Side-chain changes in a nanobody against an ArpU family regulator

The target, an ArpU family phage transcriptional regulator: MVLFDVSKYEVPDPKSVDIEKTKYNVGVFLSAYLPARSRVGQPREPKVTSSFSLIPPSTANTNQGEAEEILIQNEEAKEEFDYLHNLFEKGFSVIQHPFKPEITTRRKRIFYDRYILGNSIYVTAQRLHISEDLVSQESTKSIIQFASALELLKFR

The starting nanobody: EVQLLESGGGEVQPGGSLRLSCAASGFTFSKYIMSWYRQAPGKQREWVSTIIIGKTTLYAESVKGRFTISRDNAKNTLYLQMSSLRAEDTAVYYCARGTGNVRSILGGDADVWGQGTLVTVKP

Predicted complex (target, then binder):
Amino acid sequence: MVLFDVSKYEVPDPKSVDIEKTKYNVGVFLSAYLPARSRVGQPREPKVTSSFSLIPPSTANTNQGEAEEILIQNEEAKEEFDYLHNLFEKGFSVIQHPFKPEITTRRKRIFYDRYILGNSIYVTAQRLHISEDLVSQESTKSIIQFASALELLKFR
Amino acid sequence: EVQLLESGGGEVQPGGSLRLSCAASGFTFSKYIMSWYRQAPGKQREWVSTIIIGKTTLYAESVKGRFTISRDNAKNTLYLQMSSLRAEDTAVYYCARGTGNVRSILGGDADVWGQGTLVTVKP
């Protein structure tokens, strides 16, 4: 019986974490996740160009074969996204401050702006009306927390 | 019984090309992350490439741009197209099934392995 997951409460010593390699690992994950999310948001549509016929077509070139293949491809894209999105949610959900929910919200917002939207420290600070130093510090904390949940941390 | 069987290895000149295949059986191939690894003589096994459920591919830096991983889910087959081969690519290449852990995306976790196929790039 597991009453609680103590891994959610472990905070790795920041000095022991290789931040650059950890950011690289998170970047590799996001390079898989973000395109998968985009593909599901823009599914391919089957072409349905049928004409009325009393006799079924006998040619090998039919739109039904292409339509079925596209539906299979959309299903595979959704399965891949569901898998990657579940991992993303696992990592994103552990970005938190232990006691102050307003800091948790801000840290998640900074992570999203910096790493999902790709905004610079400067742009993120402007958008959120906070200092660049705060964005930088919170970005690093969020990356460590995200990576820890997904076992993507690299240590010196 | 879950099995992975590699084929397509052989000898090739520097700059040449080879295509490796891995026939999978005994599991629902399309639901798994699949990877290629390699092990040169005297070295530890290293990750080469991963393909996630159908479209997303990832590559080790040493092979990026030269190797292409692909899969045919209807034929339960994984492929590695290798081009611009170099002497350092000489190794036994292994097909591997991922465990579903996020480490499988980065080549850190596999639960089923093939027997390997030897690729030799002559000096």

The site is mostly helical. The binder's CDR2 loop lies against target Glu80 and Arg39, CDR1 meets Glu79 and Tyr83, and CDR3 covers a nonpolar patch that includes Val28, Phe29, Leu87, Leu150 and Leu152. Residues are numbered sequentially along each chain, not by an antibody scheme. All structures and binding effects described here are computed, not measured.

Round 1 changes binder Ile53 to Pro and Val102 to Ile. Ile53 rests on target Glu80 and Tyr83, with a backbone hydrogen bond to Glu80, while Val102 sits against Phe29, Leu87 and Leu150. Computed binding goes down sharply, and the starting design remains the running best. The variant has no reliably predicted position on the target, so contacts cannot divide the blame.

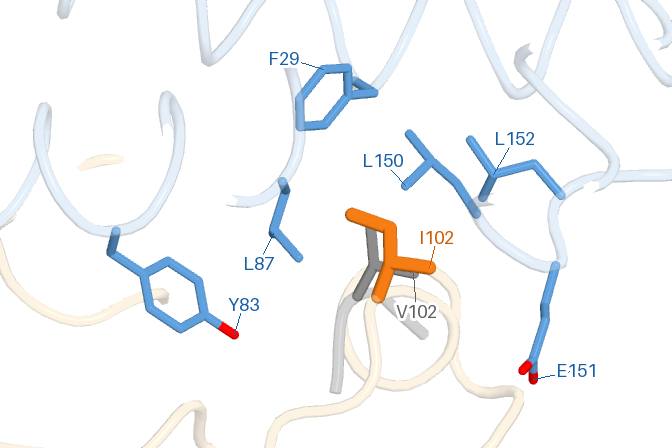
Binder Val102 to Ile, with the old side chain gray, the new one orange, and target residues including Phe29, Leu87 and Leu150 blue. Here and below, any dashes link polar atoms that lie close in one sampled model; a bond that most other predictions lack is treated as absent in the text.

Round 2 changes binder Leu58, which touches target Val28, to Val. The result is a predicted gain and a new running best. Val58 keeps that contact, while binder Thr56 now presses on target Glu80 and binder Lys55 approaches the like-charged target Arg44. The shorter side chain may let CDR2 settle closer.

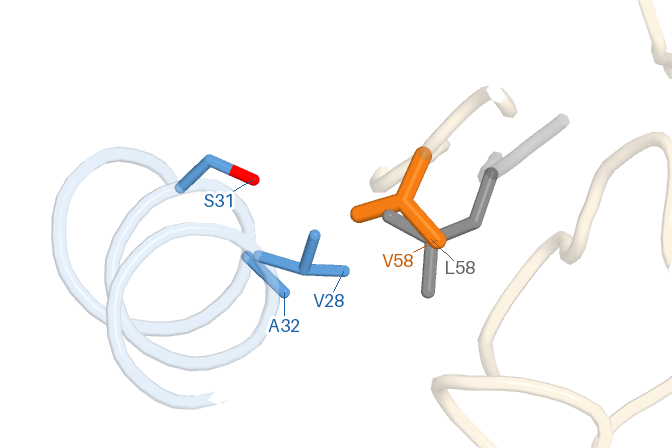
Binder Leu58 to Val, beside target Val28, Ser31 and Ala32.

Round 3 changes binder Ile53, which lies against target Glu80 and shares a backbone hydrogen bond with it, to Pro alone. The predicted loss is large, and the change is dropped. Again no dependable pose emerges. Proline lacks an amide hydrogen and restricts the backbone, so it probably distorts the loop that holds Glu80.

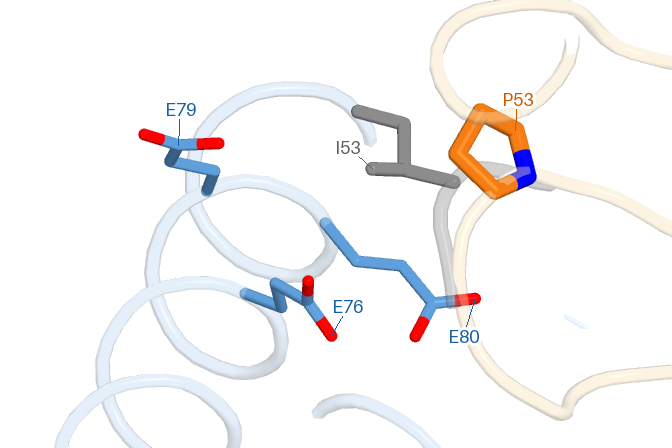
Binder Ile53 to Pro, near target Glu76, Glu79 and Glu80.

Round 4 changes binder Ile33 to Thr and Gly100 to Asp. Both meet target Tyr83, Ile33 through packing and Gly100 through a backbone hydrogen bond. The pair is expected to hurt and is set aside. Thr33 only grazes the tyrosine, Asp100 leans on it without the hydrogen bond, and CDR2 contacts shift. Crowding a carboxylate against the ring may be costly, but neither change is isolated.

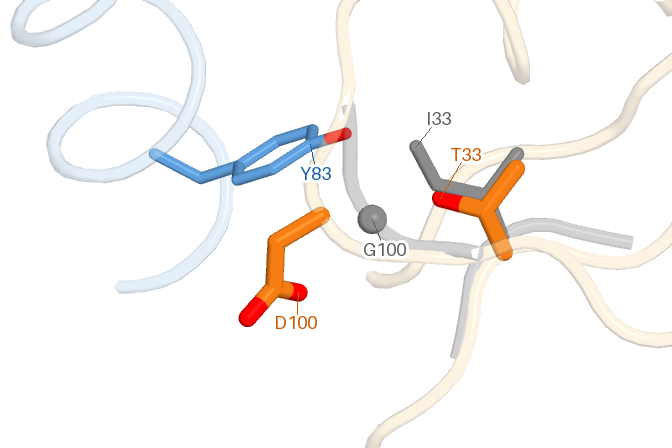
Binder Gly100 to Asp and Ile33 to Thr, around target Tyr83.

In round 5, binder Ile52, which contacts target Glu80 and Tyr83, changes to Leu. Computed binding goes up, making this the running best. Leu52 lies against Glu80 and Leu84, although binder Ile53 loses its backbone hydrogen bond and Lys55 moves away from target Arg44. Leucine branches farther from the backbone, which may suit the reach to nonpolar Leu84.

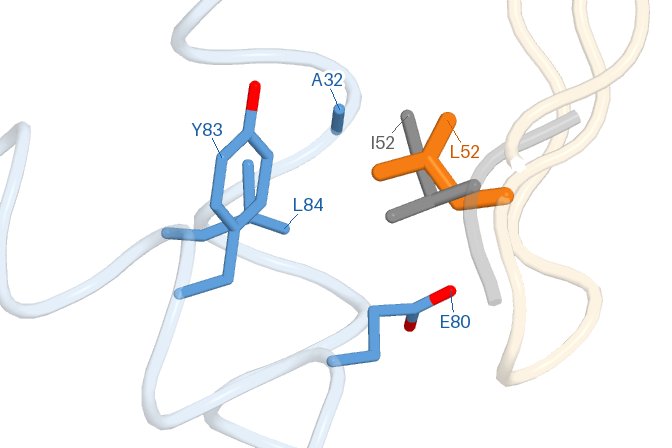
Binder Ile52 to Leu, among target Ala32, Glu80, Tyr83 and Leu84.

Round 6 changes binder Leu106, resting on target Asn25 and Val28, to Pro. A predicted loss follows, so leucine stays. Pro106 hardly reaches either residue, suggesting that its compact ring covers too little surface or bends CDR3 unfavorably.

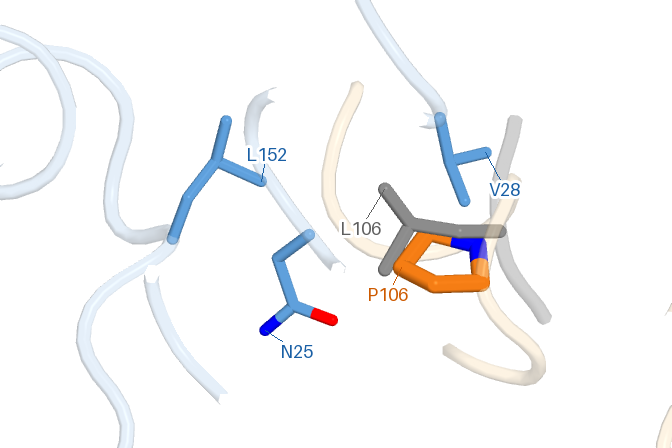
Binder Leu106 to Pro, near target Asn25, Val28 and Leu152.

Round 7 changes binder Thr56 to Met. The threonine touches target Ala32 and hydrogen-bonds to Arg39 and Glu80. Computed binding goes down, and the running best stands. Met56 spreads across Pro35, Ala36, Arg39 and Glu80 and keeps a backbone bond to Glu80, but both side-chain hydrogen bonds vanish. Broader packing apparently cannot replace a hydroxyl that satisfies two charged partners.

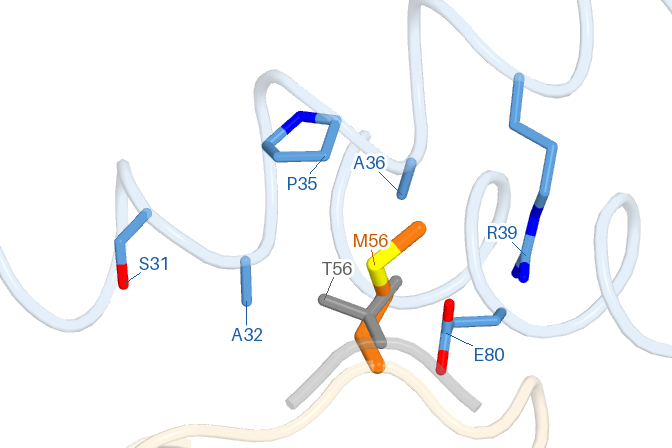
Binder Thr56 to Met, with target Ala32, Pro35, Ala36, Arg39 and Glu80.

Round 8 changes binder Leu106 to Val and Gly108 to Glu. Leu106 lies on target Asn25 and Val28, whereas Gly108 has no consistent partner. Together they are expected to help, and both enter the running best. Val106 keeps those contacts and adds target Leu152, while Glu108 hydrogen-bonds to Asn25 and forms a salt bridge with Lys154. These additions plausibly outweigh the contacts lost elsewhere in CDR3 with target Tyr83 and Phe29, though neither change can be credited alone.

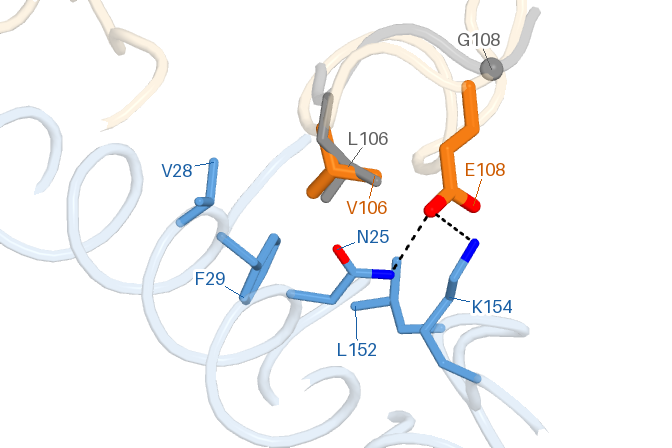
Binder Leu106 to Val and Gly108 to Glu, with target Asn25, Val28, Leu152 and Lys154.

Round 9 changes binder Ile33, by now only brushing target Tyr83, to Asp. Computed binding is about level, and Ile33 is retained. Asp33 finds no lasting contact, so the position seems peripheral. This hints that Gly100 to Asp was the costlier change in round 4, although both the substitution and the surrounding design differ.

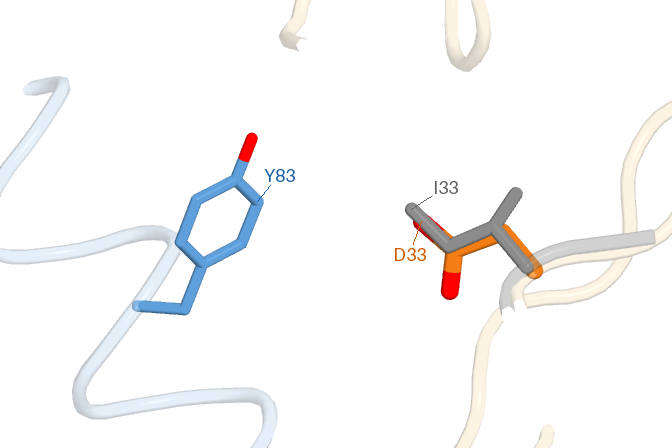
Binder Ile33 to Asp, near target Tyr83.

Round 10 changes binder Ile53 to Asn and Ile105 to Phe. Ile53 now rests on target Glu79 and Glu80, while Ile105 skims Val28, Phe29, Ala32, Tyr83 and Leu84. The pair brings a large predicted loss and is discarded. Phe105 presses against Phe29 and Leu84, but Asn53 scarcely meets the glutamates. Lost packing at 53, crowding by the new ring, or both could be responsible.

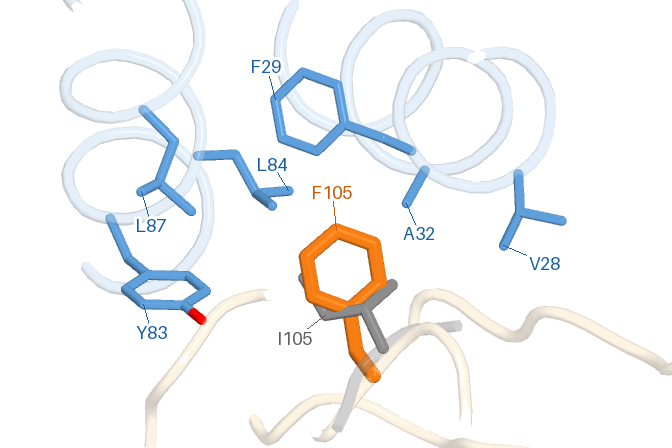
Binder Ile105 to Phe, among target residues including Phe29, Tyr83 and Leu84.

Round 11 changes binder Leu52 back to Ile and Val102 to Phe. Leu52 contacts target Glu80 and Leu84, and Val102 nestles among Phe29, Leu87, Leu150 and Leu152. Computed binding goes down steeply, so neither is kept. Ile52 loses Leu84, while Phe102 trades Phe29 and Leu152 for Glu151. The reversal undoes an earlier predicted gain, and the ring may also be too big for valine's niche.

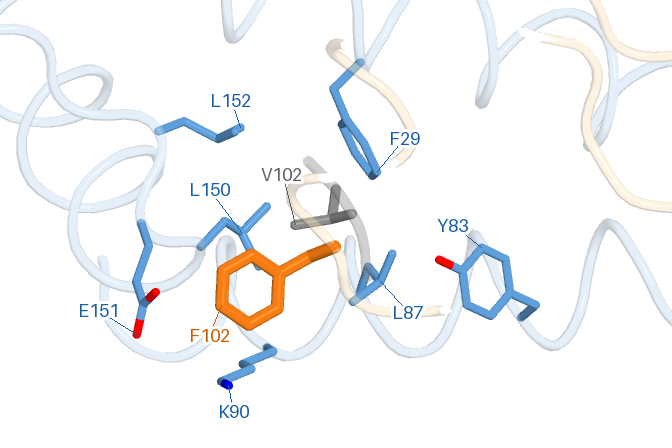
Binder Val102 to Phe, with target Phe29, Leu87, Leu150, Glu151 and Leu152.

In round 12, binder Ile53, lying on target Glu79 and Glu80, changes to His. This is expected to hurt, and isoleucine stays. His53 makes a backbone hydrogen bond to Glu80 but gives up the packing, and binder Lys31 loses its salt bridge to Glu79. Side-chain fit seems to matter more here than that backbone bond.

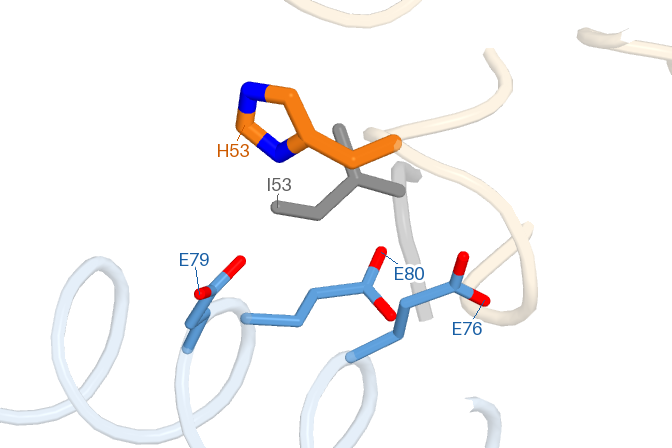
Binder Ile53 to His, beside target Glu76, Glu79 and Glu80.

Round 13 changes binder Leu52, set against target Glu80 and Leu84, to Glu. The predicted loss is large, leaving the running best in place. No trustworthy pose is obtained, but a negative charge between an acid and a nonpolar side chain would probably be both repelled and poorly solvated.

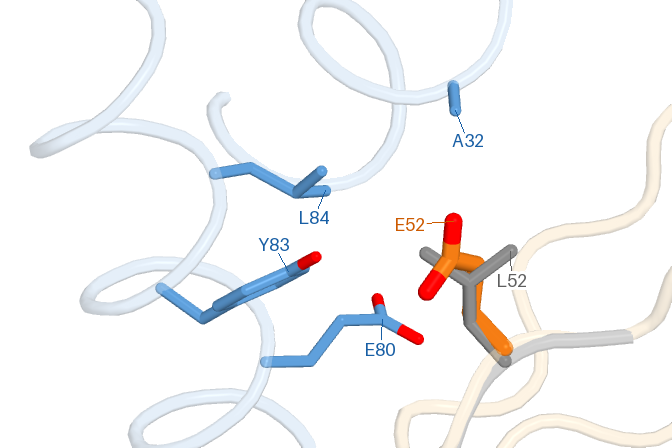
Binder Leu52 to Glu, laid onto the earlier design's pose beside target Ala32, Glu80, Tyr83 and Leu84.

Round 14 changes binder Arg103 to Ser and Ile105 to Val. Arg103 forms a salt bridge with target Glu151, and Ile105 makes only glancing contacts. Computed binding holds about steady, and the pair is not adopted. Ser103 has no regular partner, while Val105 rests on target Tyr83. Either the salt bridge contributes little or the new packing offsets its loss.

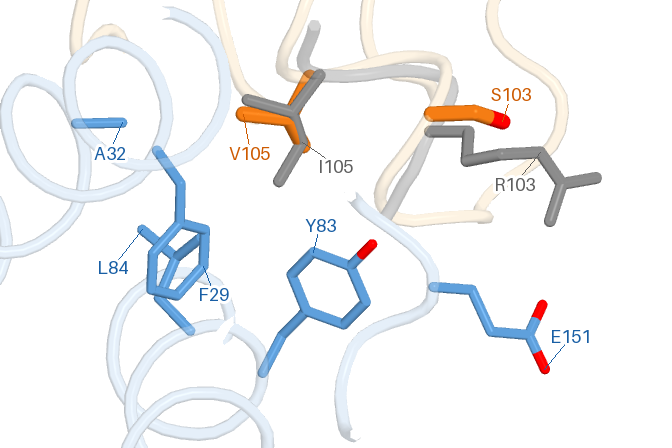
Binder Ile105 to Val and Arg103 to Ser, with target residues including Phe29, Tyr83 and Glu151.

Round 15 changes binder Ile53 to Thr and Tyr59 to Ser. Ile53 sits on target Glu79 and Glu80, and Tyr59 just grazes Tyr24. Little difference in binding is predicted, so the running best is unchanged. Thr53 lightly touches Glu76 and Glu80, and Ser59 remains marginal. Threonine branches at the beta carbon as isoleucine does, which may preserve the loop's shape despite thinner contact.

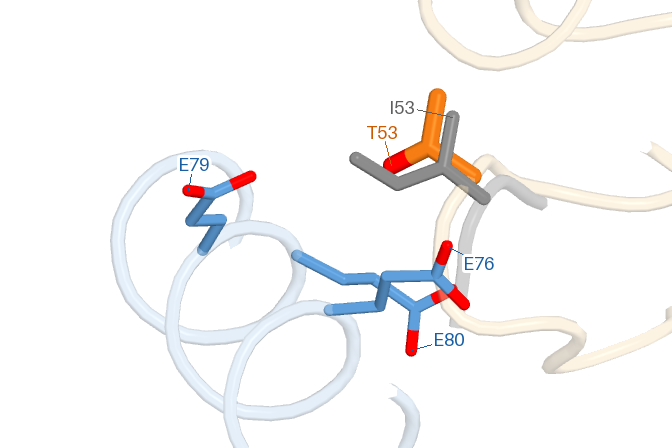
Binder Ile53 to Thr, near target Glu76, Glu79 and Glu80.

The best design overall carries Ile52 to Leu, Leu58 to Val, Leu106 to Val and Gly108 to Glu. It shows a large predicted gain over the start, and its interface is modelled with confidence.

Its sequence: EVQLLESGGGEVQPGGSLRLSCAASGFTFSKYIMSWYRQAPGKQREWVSTILIGKTTVYAESVKGRFTISRDNAKNTLYLQMSSLRAEDTAVYYCARGTGNVRSIVGEDADVWGQGTLVTVKP

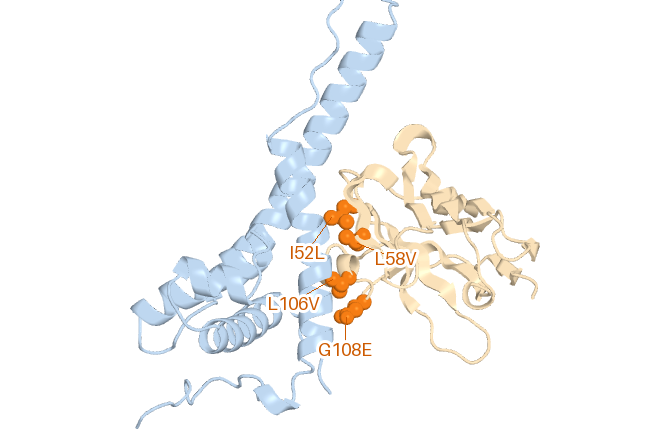
The whole final complex, with the target pale blue, the binder pale orange and side chains that differ from the start as orange spheres.

Against this target, the predictions favor a CDR2 built around target Glu80, held by backbone hydrogen bonds from binder Gly54, Lys55 and Thr56. Binder position 56 suits a small hydroxyl side chain linking target Arg39 and Glu80, position 52 a leucine reaching Leu84, and position 58 a compact valine over Val28 and Ala32. Binder position 53 appears to prefer a beta-branched residue, while nearby Lys31 pairs with target Glu79.

In CDR3, they favor keeping binder Gly100 against target Tyr83 and Val102 in the nonpolar patch, along with the combination of Val106 and an acidic Glu108 that reaches target Asn25 and Lys154. Binder positions 33, 59 and 103 look more tolerant. The changes to avoid are proline at 53 or 106, histidine at 53, glutamate at 52 and methionine at 56. Aspartate at 100 and phenylalanine at 102 or 105 are also suspect, though each appears only alongside another change.